Student: The target is the bacterial divalent-cation tolerance protein CutA: MAETNGHCVILTTCPSREEAHRLASLLVRGHLAACVQITEITSCYEWKGEVKTEPEQLLFIKALSDAFGEIERLITENHSYEVPEIVQIPIERGYPPYLRWIDEVTGS

The starting minibinder is: GRRRLVLEAPNLRVVARQVDDLAAIAVLLNGRKAFLDMDLDTGEVIHLNYSRMSAAEAARAERIMLAVARRIAREYRRRGGRSSRRRRQ

Tutor: Every structure and every effect on binding here comes from computation, not experiment.

Student: Should Asp21→Phe + Ala24→Glu go into affinity maturation?

Tutor: No; it is predicted to undermine binding badly. The binder's loop residue Asp21 forms a salt bridge with target Arg29, which phenylalanine cannot do, and Ala24 grazes target Arg22 and Leu26, perhaps leaving little room for glutamate. The mutant has no reliable pose.

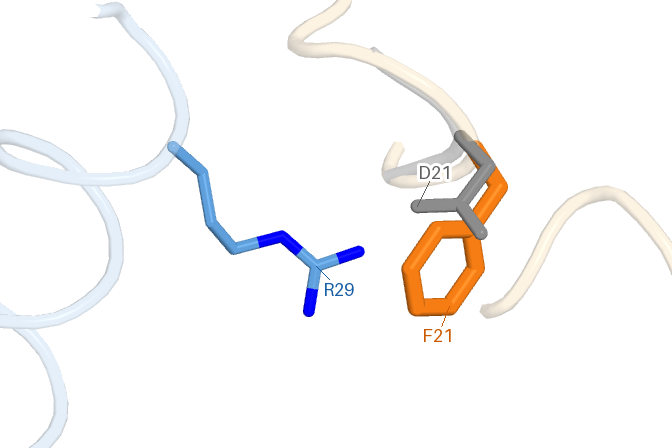
Asp21→Phe near target Arg29, overlaid on the earlier pose, with the old side chain gray, the new one orange and the target blue. Only one of the repeated predictions is pictured each time, with dashes for its possible hydrogen bonds; the text goes by what most predictions agree on, which may be fewer bonds.

Student: Could Leu28→Arg + His47→Phe cost the binder some grip?

Tutor: No, the predicted grip tightens, making this the incumbent. On the binder's third strand, Leu28 has no steady partner, whereas arginine pairs with target Glu82. On the fifth, Phe47 gives up histidine's hydrogen bond to target Glu18 but still rests against Glu18 and Arg22. Either swap could be responsible.

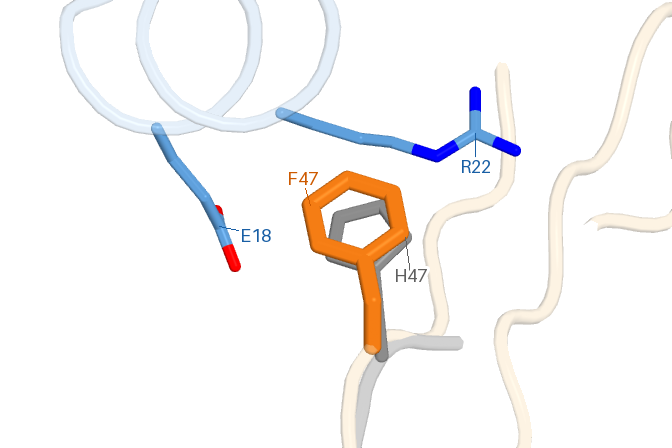
His47→Phe with target Glu18 and Arg22.

Student: Verdict on Arg28→Leu + Phe35→Gln?

Tutor: Strongly detrimental in the prediction, with no credible pose. Leucine cannot keep the Glu82 bridge, and glutamine removes a fourth-strand ring that lies against target Arg22, Asn78 and Ser80. Since the starting design docks with Leu28, I suspect the lost ring, though it is never tested alone.

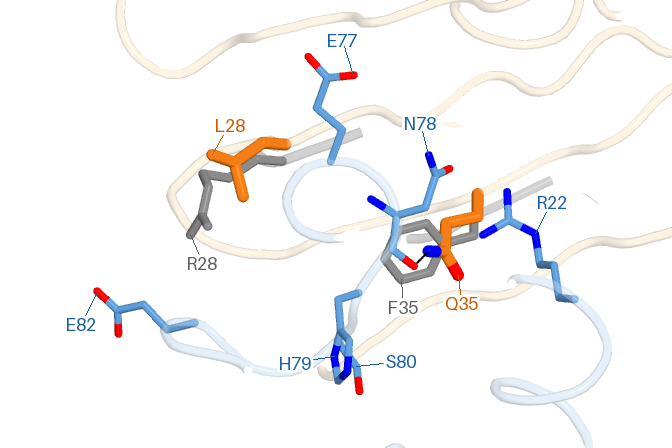
Phe35→Gln and Arg28→Leu with target Arg22, Asn78, Ser80 and Glu82.

Student: How does Leu22→Glu + Lys33→His fare against the incumbent?

Tutor: It is predicted to fare far worse, and its placement is uncertain. Binder Leu22 leans on target Arg29, while Lys33, on the fourth strand, hydrogen-bonds to the backbone of target His79 and Tyr81 and touches Ser80. Histidine may be too short to reach that loop.

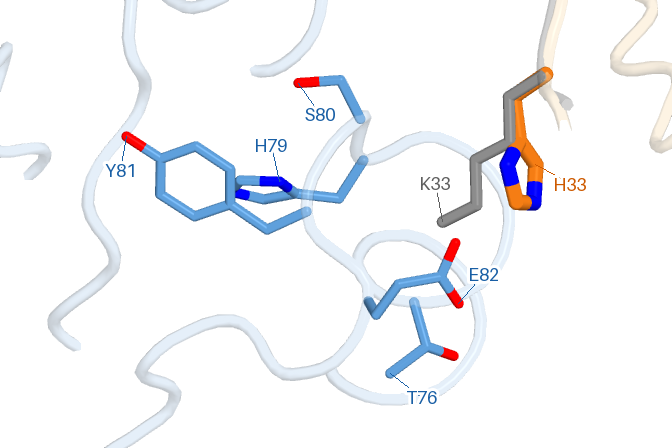
Lys33→His overlaid on the earlier pose, near target His79, Ser80 and Tyr81.

Student: Does Lys33→Tyr + Leu36→Thr make the binder bind better?

Tutor: No, modelled binding drops sharply, and no convincing complex emerges. Tyrosine has length but lacks lysine's flexible, charged tip, which suits backbone carbonyls. Binder Leu36 only brushes target Arg22, although replacing it could disturb the binder's own fold.

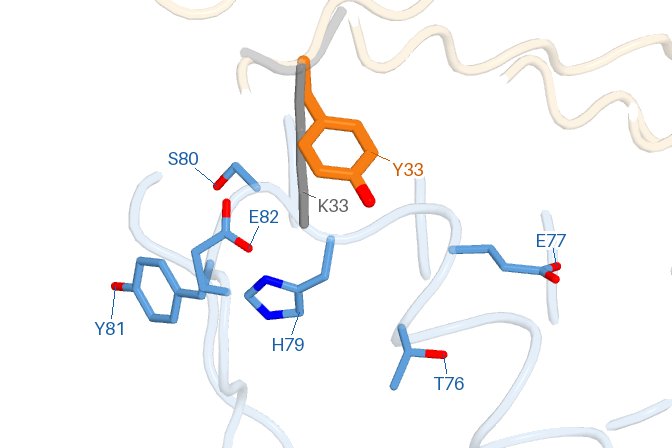
Lys33→Tyr overlaid on the earlier pose, near target His79, Ser80 and Tyr81.

Student: Should Arg17→Trp + Arg52→Glu go forward?

Tutor: Yes; it is expected to boost binding and becomes the incumbent. Arg17, on the binder's second strand, touches target Leu74 and bridges to Glu77, but sits near the like-charged Arg73. Tryptophan covers all three and hydrogen-bonds to Glu77, plausibly trading repulsion for packing. Binder Arg3 also replaces Arg4 against Arg73 and Glu77. Loop position 52 has no steady contact either way, but its share cannot be separated.

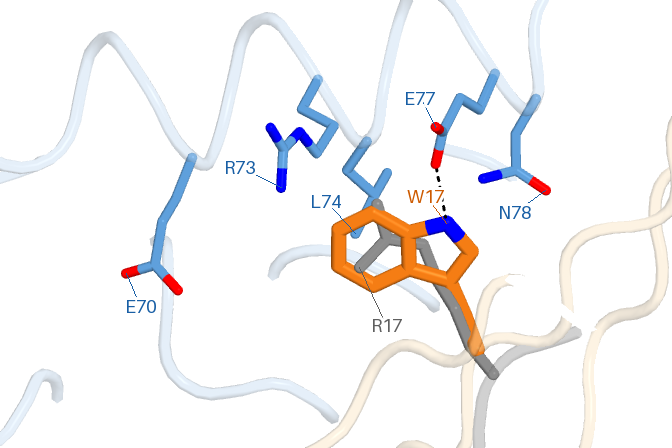
Arg17→Trp with target Arg73, Leu74 and Glu77.

Student: Could Ile25→Thr + Lys33→Asp weaken the hold?

Tutor: Yes, the predicted hold loosens greatly, leaving no dependable pose. Binder Ile25 hardly meets target Arg22, while aspartate cannot donate Lys33's hydrogen bonds to the target backbone. Histidine, tyrosine and aspartate all accompany heavy losses, suggesting lysine matters here, though each comes with another swap.

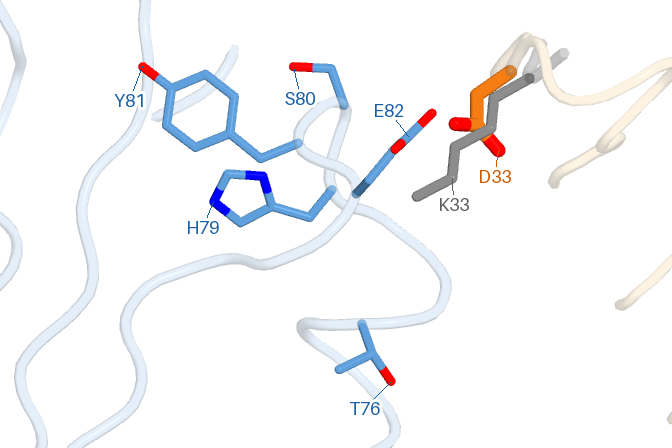
Lys33→Asp with target His79, Ser80 and Tyr81.

Student: Verdict on Trp17→Ile + Asp37→Glu?

Tutor: Highly detrimental, as computed, with the docking unresolved. Isoleucine lacks tryptophan's broad face and its hydrogen-bond donor for target Glu77. Asp37, on the binder's fourth strand, bridges to target Arg22; glutamate keeps the charge, but its extra length may fit poorly.

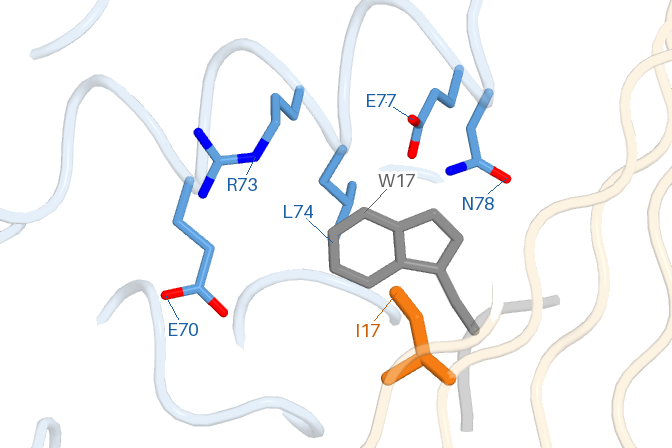
Trp17→Ile with target Arg73, Leu74 and Glu77.

Student: How does Val19→Asp + Phe47→Leu compare?

Tutor: It fares much worse in the model. Val19, on the binder's second strand, nestles against target Leu26, Arg29 and Gly30; aspartate loses Leu26 and forms no salt bridge with Arg29. Leu47 keeps Arg22 but loses Glu18. Backbone contacts also shift at target Gly30 and Thr76, but the thinner packing seems the likelier cause.

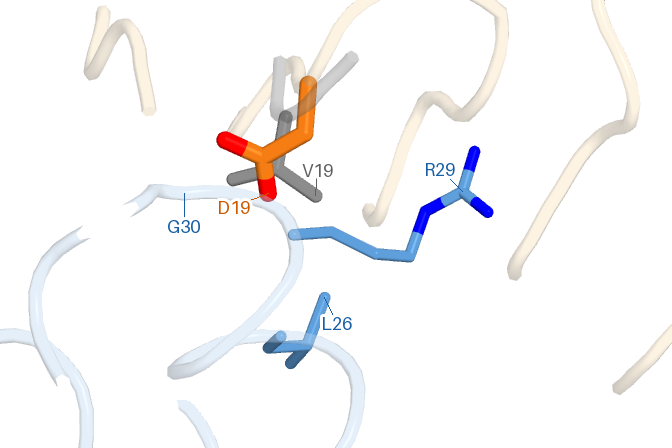
Val19→Asp with target Leu26, Arg29 and Gly30.

Student: Does Asp20→Phe + Ala24→Leu improve binding?

Tutor: No, predicted binding falls steeply, without a trustworthy pose. The binder's loop residue Asp20 rests on target Arg29, and Ala24, on the third strand, now sits against Leu26. Both replacements are bulkier, so crowding against that target helix is plausible.

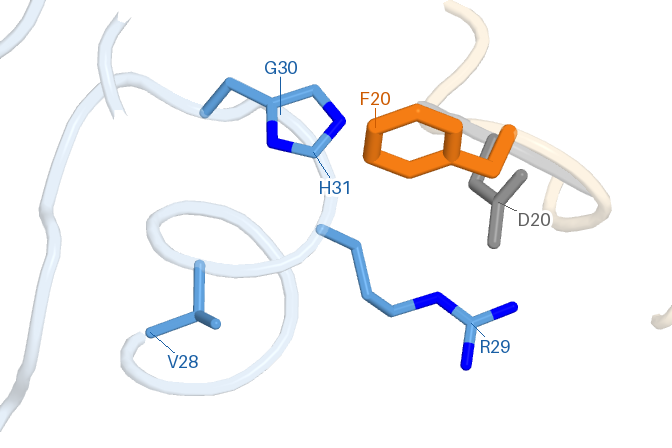
Asp20→Phe overlaid on the earlier pose, near target Arg29 and Gly30.

Student: Should Asp20→Gly + Ile46→Thr enter affinity maturation?

Tutor: Yes; it is predicted to help, and it takes over as incumbent. Gly20 only skims target Arg29, and fifth-strand position 46 has no lasting target contact before or after. The contacts don't explain the gain, though glycine might ease the loop's turn.

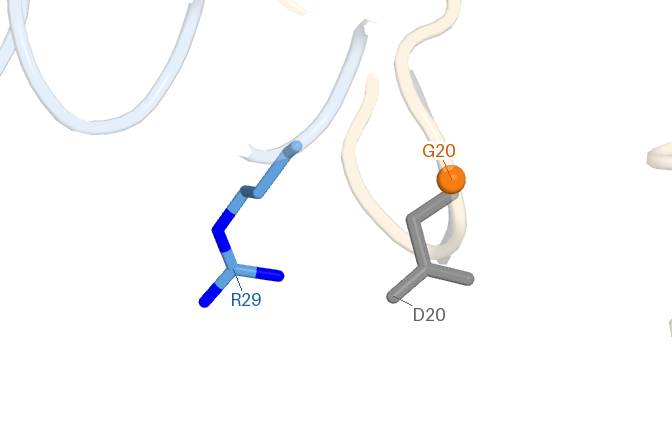
Asp20→Gly with target Arg29.

Student: Could Arg3→Tyr + Asp37→Ser cost some grip?

Tutor: Yes, the modelled grip loosens considerably. Arg3, on the binder's first strand, lies against target Arg73 and now bridges to Glu77; tyrosine holds neither. Ser37 offers target Arg22 a hydrogen bond in place of a salt bridge. Trp17 also loses its packing against Glu77, and Lys33 against Ser80.

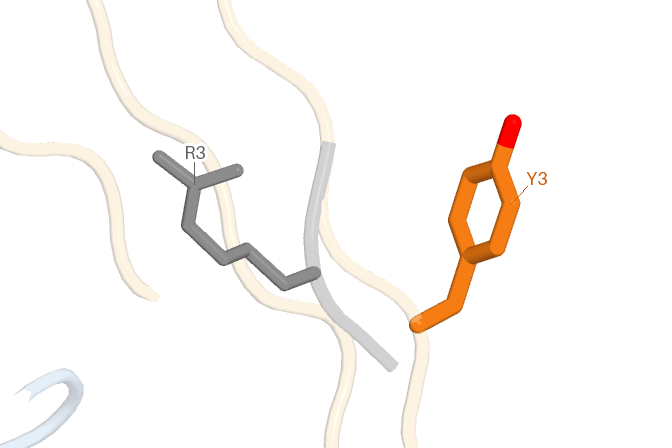
Arg3→Tyr with the earlier binder overlaid on the new pose, and no target residue near enough to draw.

Student: Verdict on Val19→His + Phe47→Leu?

Tutor: Markedly detrimental, by prediction. His19 keeps valine's contacts with target Leu26, Arg29 and Gly30, while Leu47 again loses Glu18. Both Leu47 mutants do badly, hinting that a ring belongs there, but both also replace Val19 with something polar.

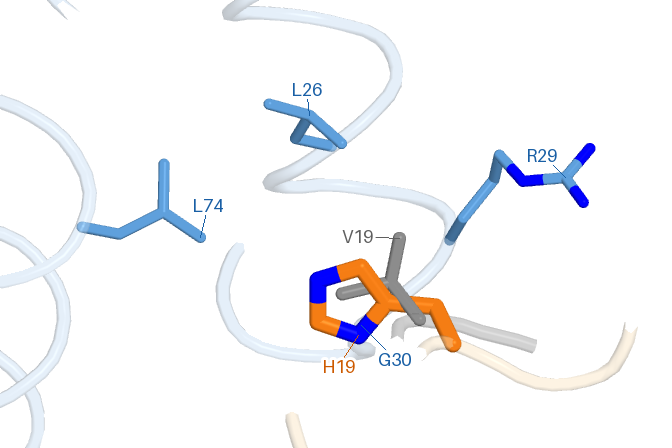
Val19→His with target Leu26, Arg29 and Gly30.

Student: How does Arg3→His + Ser51→Val fare?

Tutor: It is expected to fare worse. His3 still touches target Arg73 but loses Glu77, while Val51, in a binder loop, makes fuller contact with target Ser80 than serine does. Arginine's bridge to Glu77 may be worth its nearness to the positive Arg73.

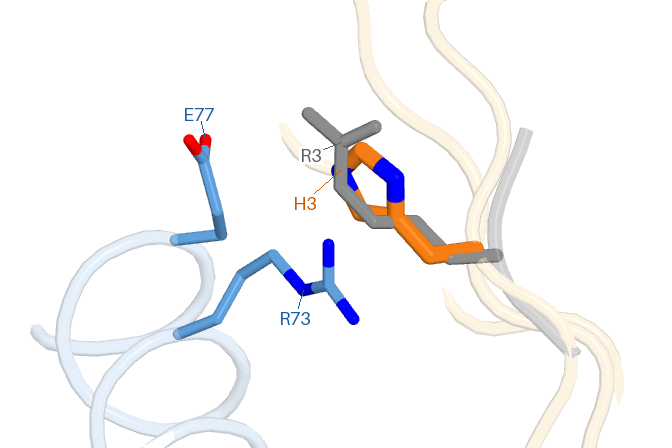
Arg3→His with target Arg73 and Glu77.

Student: Does Val19→Asp + Ala24→Phe raise binding?

Tutor: No, computed binding is far weaker, and no pose is convincing. Both binder positions face target Leu26, which would meet a charge and a bulky ring. Glutamate, leucine and phenylalanine at 24 all coincide with an unresolved complex, suggesting tight space, although none is tested alone.

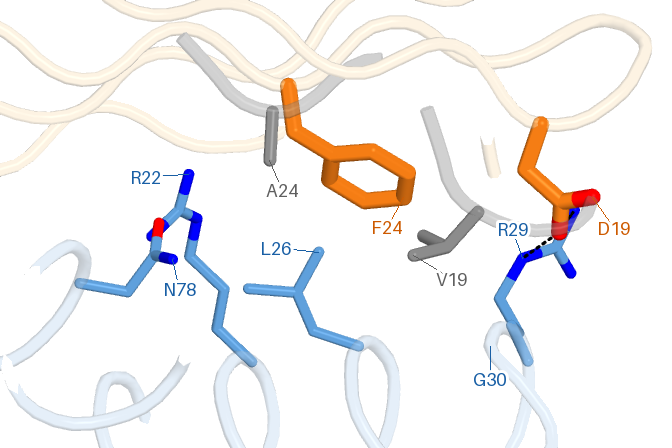
Val19→Asp and Ala24→Phe with target Arg22, Leu26, Arg29 and Gly30.

Student: Should Asp21→Val + Leu22→Gly be carried forward?

Tutor: No; it is predicted to weaken binding. Binder Asp21 pairs with the charge of target Arg29, and Leu22, on the third strand, packs against the same residue. Neither replacement keeps a steady contact, which probably accounts for the loss.

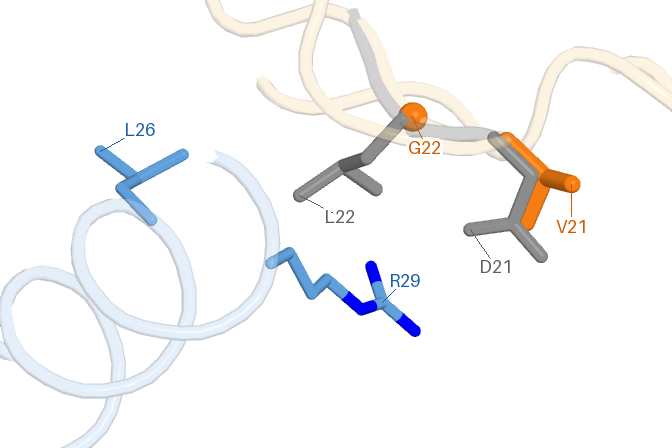
Leu22→Gly and Asp21→Val with target Leu26 and Arg29.

Student: Could Trp17→Ile + Asp37→Gln loosen the grip?

Tutor: Yes, the expected grip is much looser, with no reliable placement. Trp17 by now spans target Glu70, Arg73, Leu74 and Glu77, a patch isoleucine is probably too small to cover, and glutamine lacks the charge to pair with Arg22. Both Ile17 mutants also change Asp37, so the blame stays unassigned.

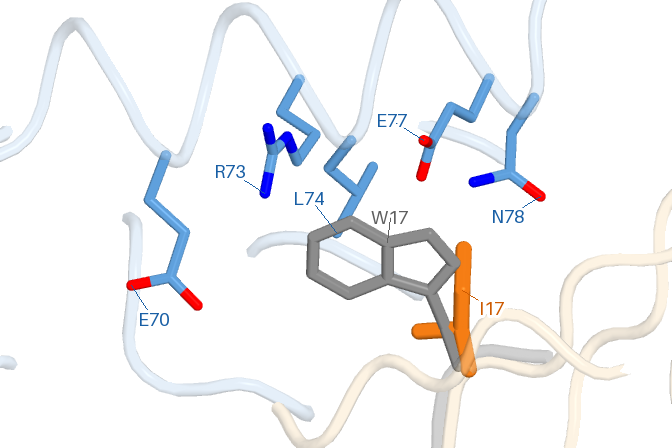
Trp17→Ile overlaid on the earlier pose, near target Glu70, Arg73, Leu74 and Glu77.

Student: Which design comes out best?

Tutor: The one carrying Arg17→Trp + Asp20→Gly + Leu28→Arg + Ile46→Thr + His47→Phe + Arg52→Glu. It is predicted to bind far better than the start, with a confidently modelled interface: GRRRLVLEAPNLRVVAWQVGDLAAIAVRLNGRKAFLDMDLDTGEVTFLNYSEMSAAEAARAERIMLAVARRIAREYRRRGGRSSRRRRQ

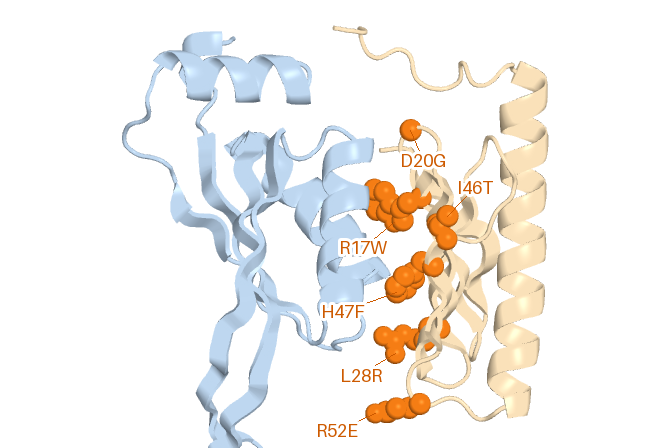
The final complex, with the target pale blue, the binder pale orange and the changed side chains as orange spheres.

Student: What does this target want from a binder?

Tutor: The predictions favor strands laid across two target helices and a loop. At the helix bearing Arg73 and Glu77, they favor a broad aromatic hydrogen-bond donor, binder Trp17, with Val15 alongside and Arg3 and Arg13 pairing with Glu77. At the other helix, they favor binder Asp37 and Asp21 opposite target Arg22 and Arg29, Phe35 and Phe47 against Arg22, Leu22 against Arg29, and compact, nonpolar Val19 and Ala24 against Leu26. The target's loop suits long, positive side chains: Lys33 for its backbone and Arg28 for Glu82.

They disfavor bulk at binder positions 20 and 24, polar residues at 19, shrinking the rings at 17, 35 and 47, and giving up Lys33 or the salt bridges. Because the swaps come in pairs, each single-position preference remains an inference.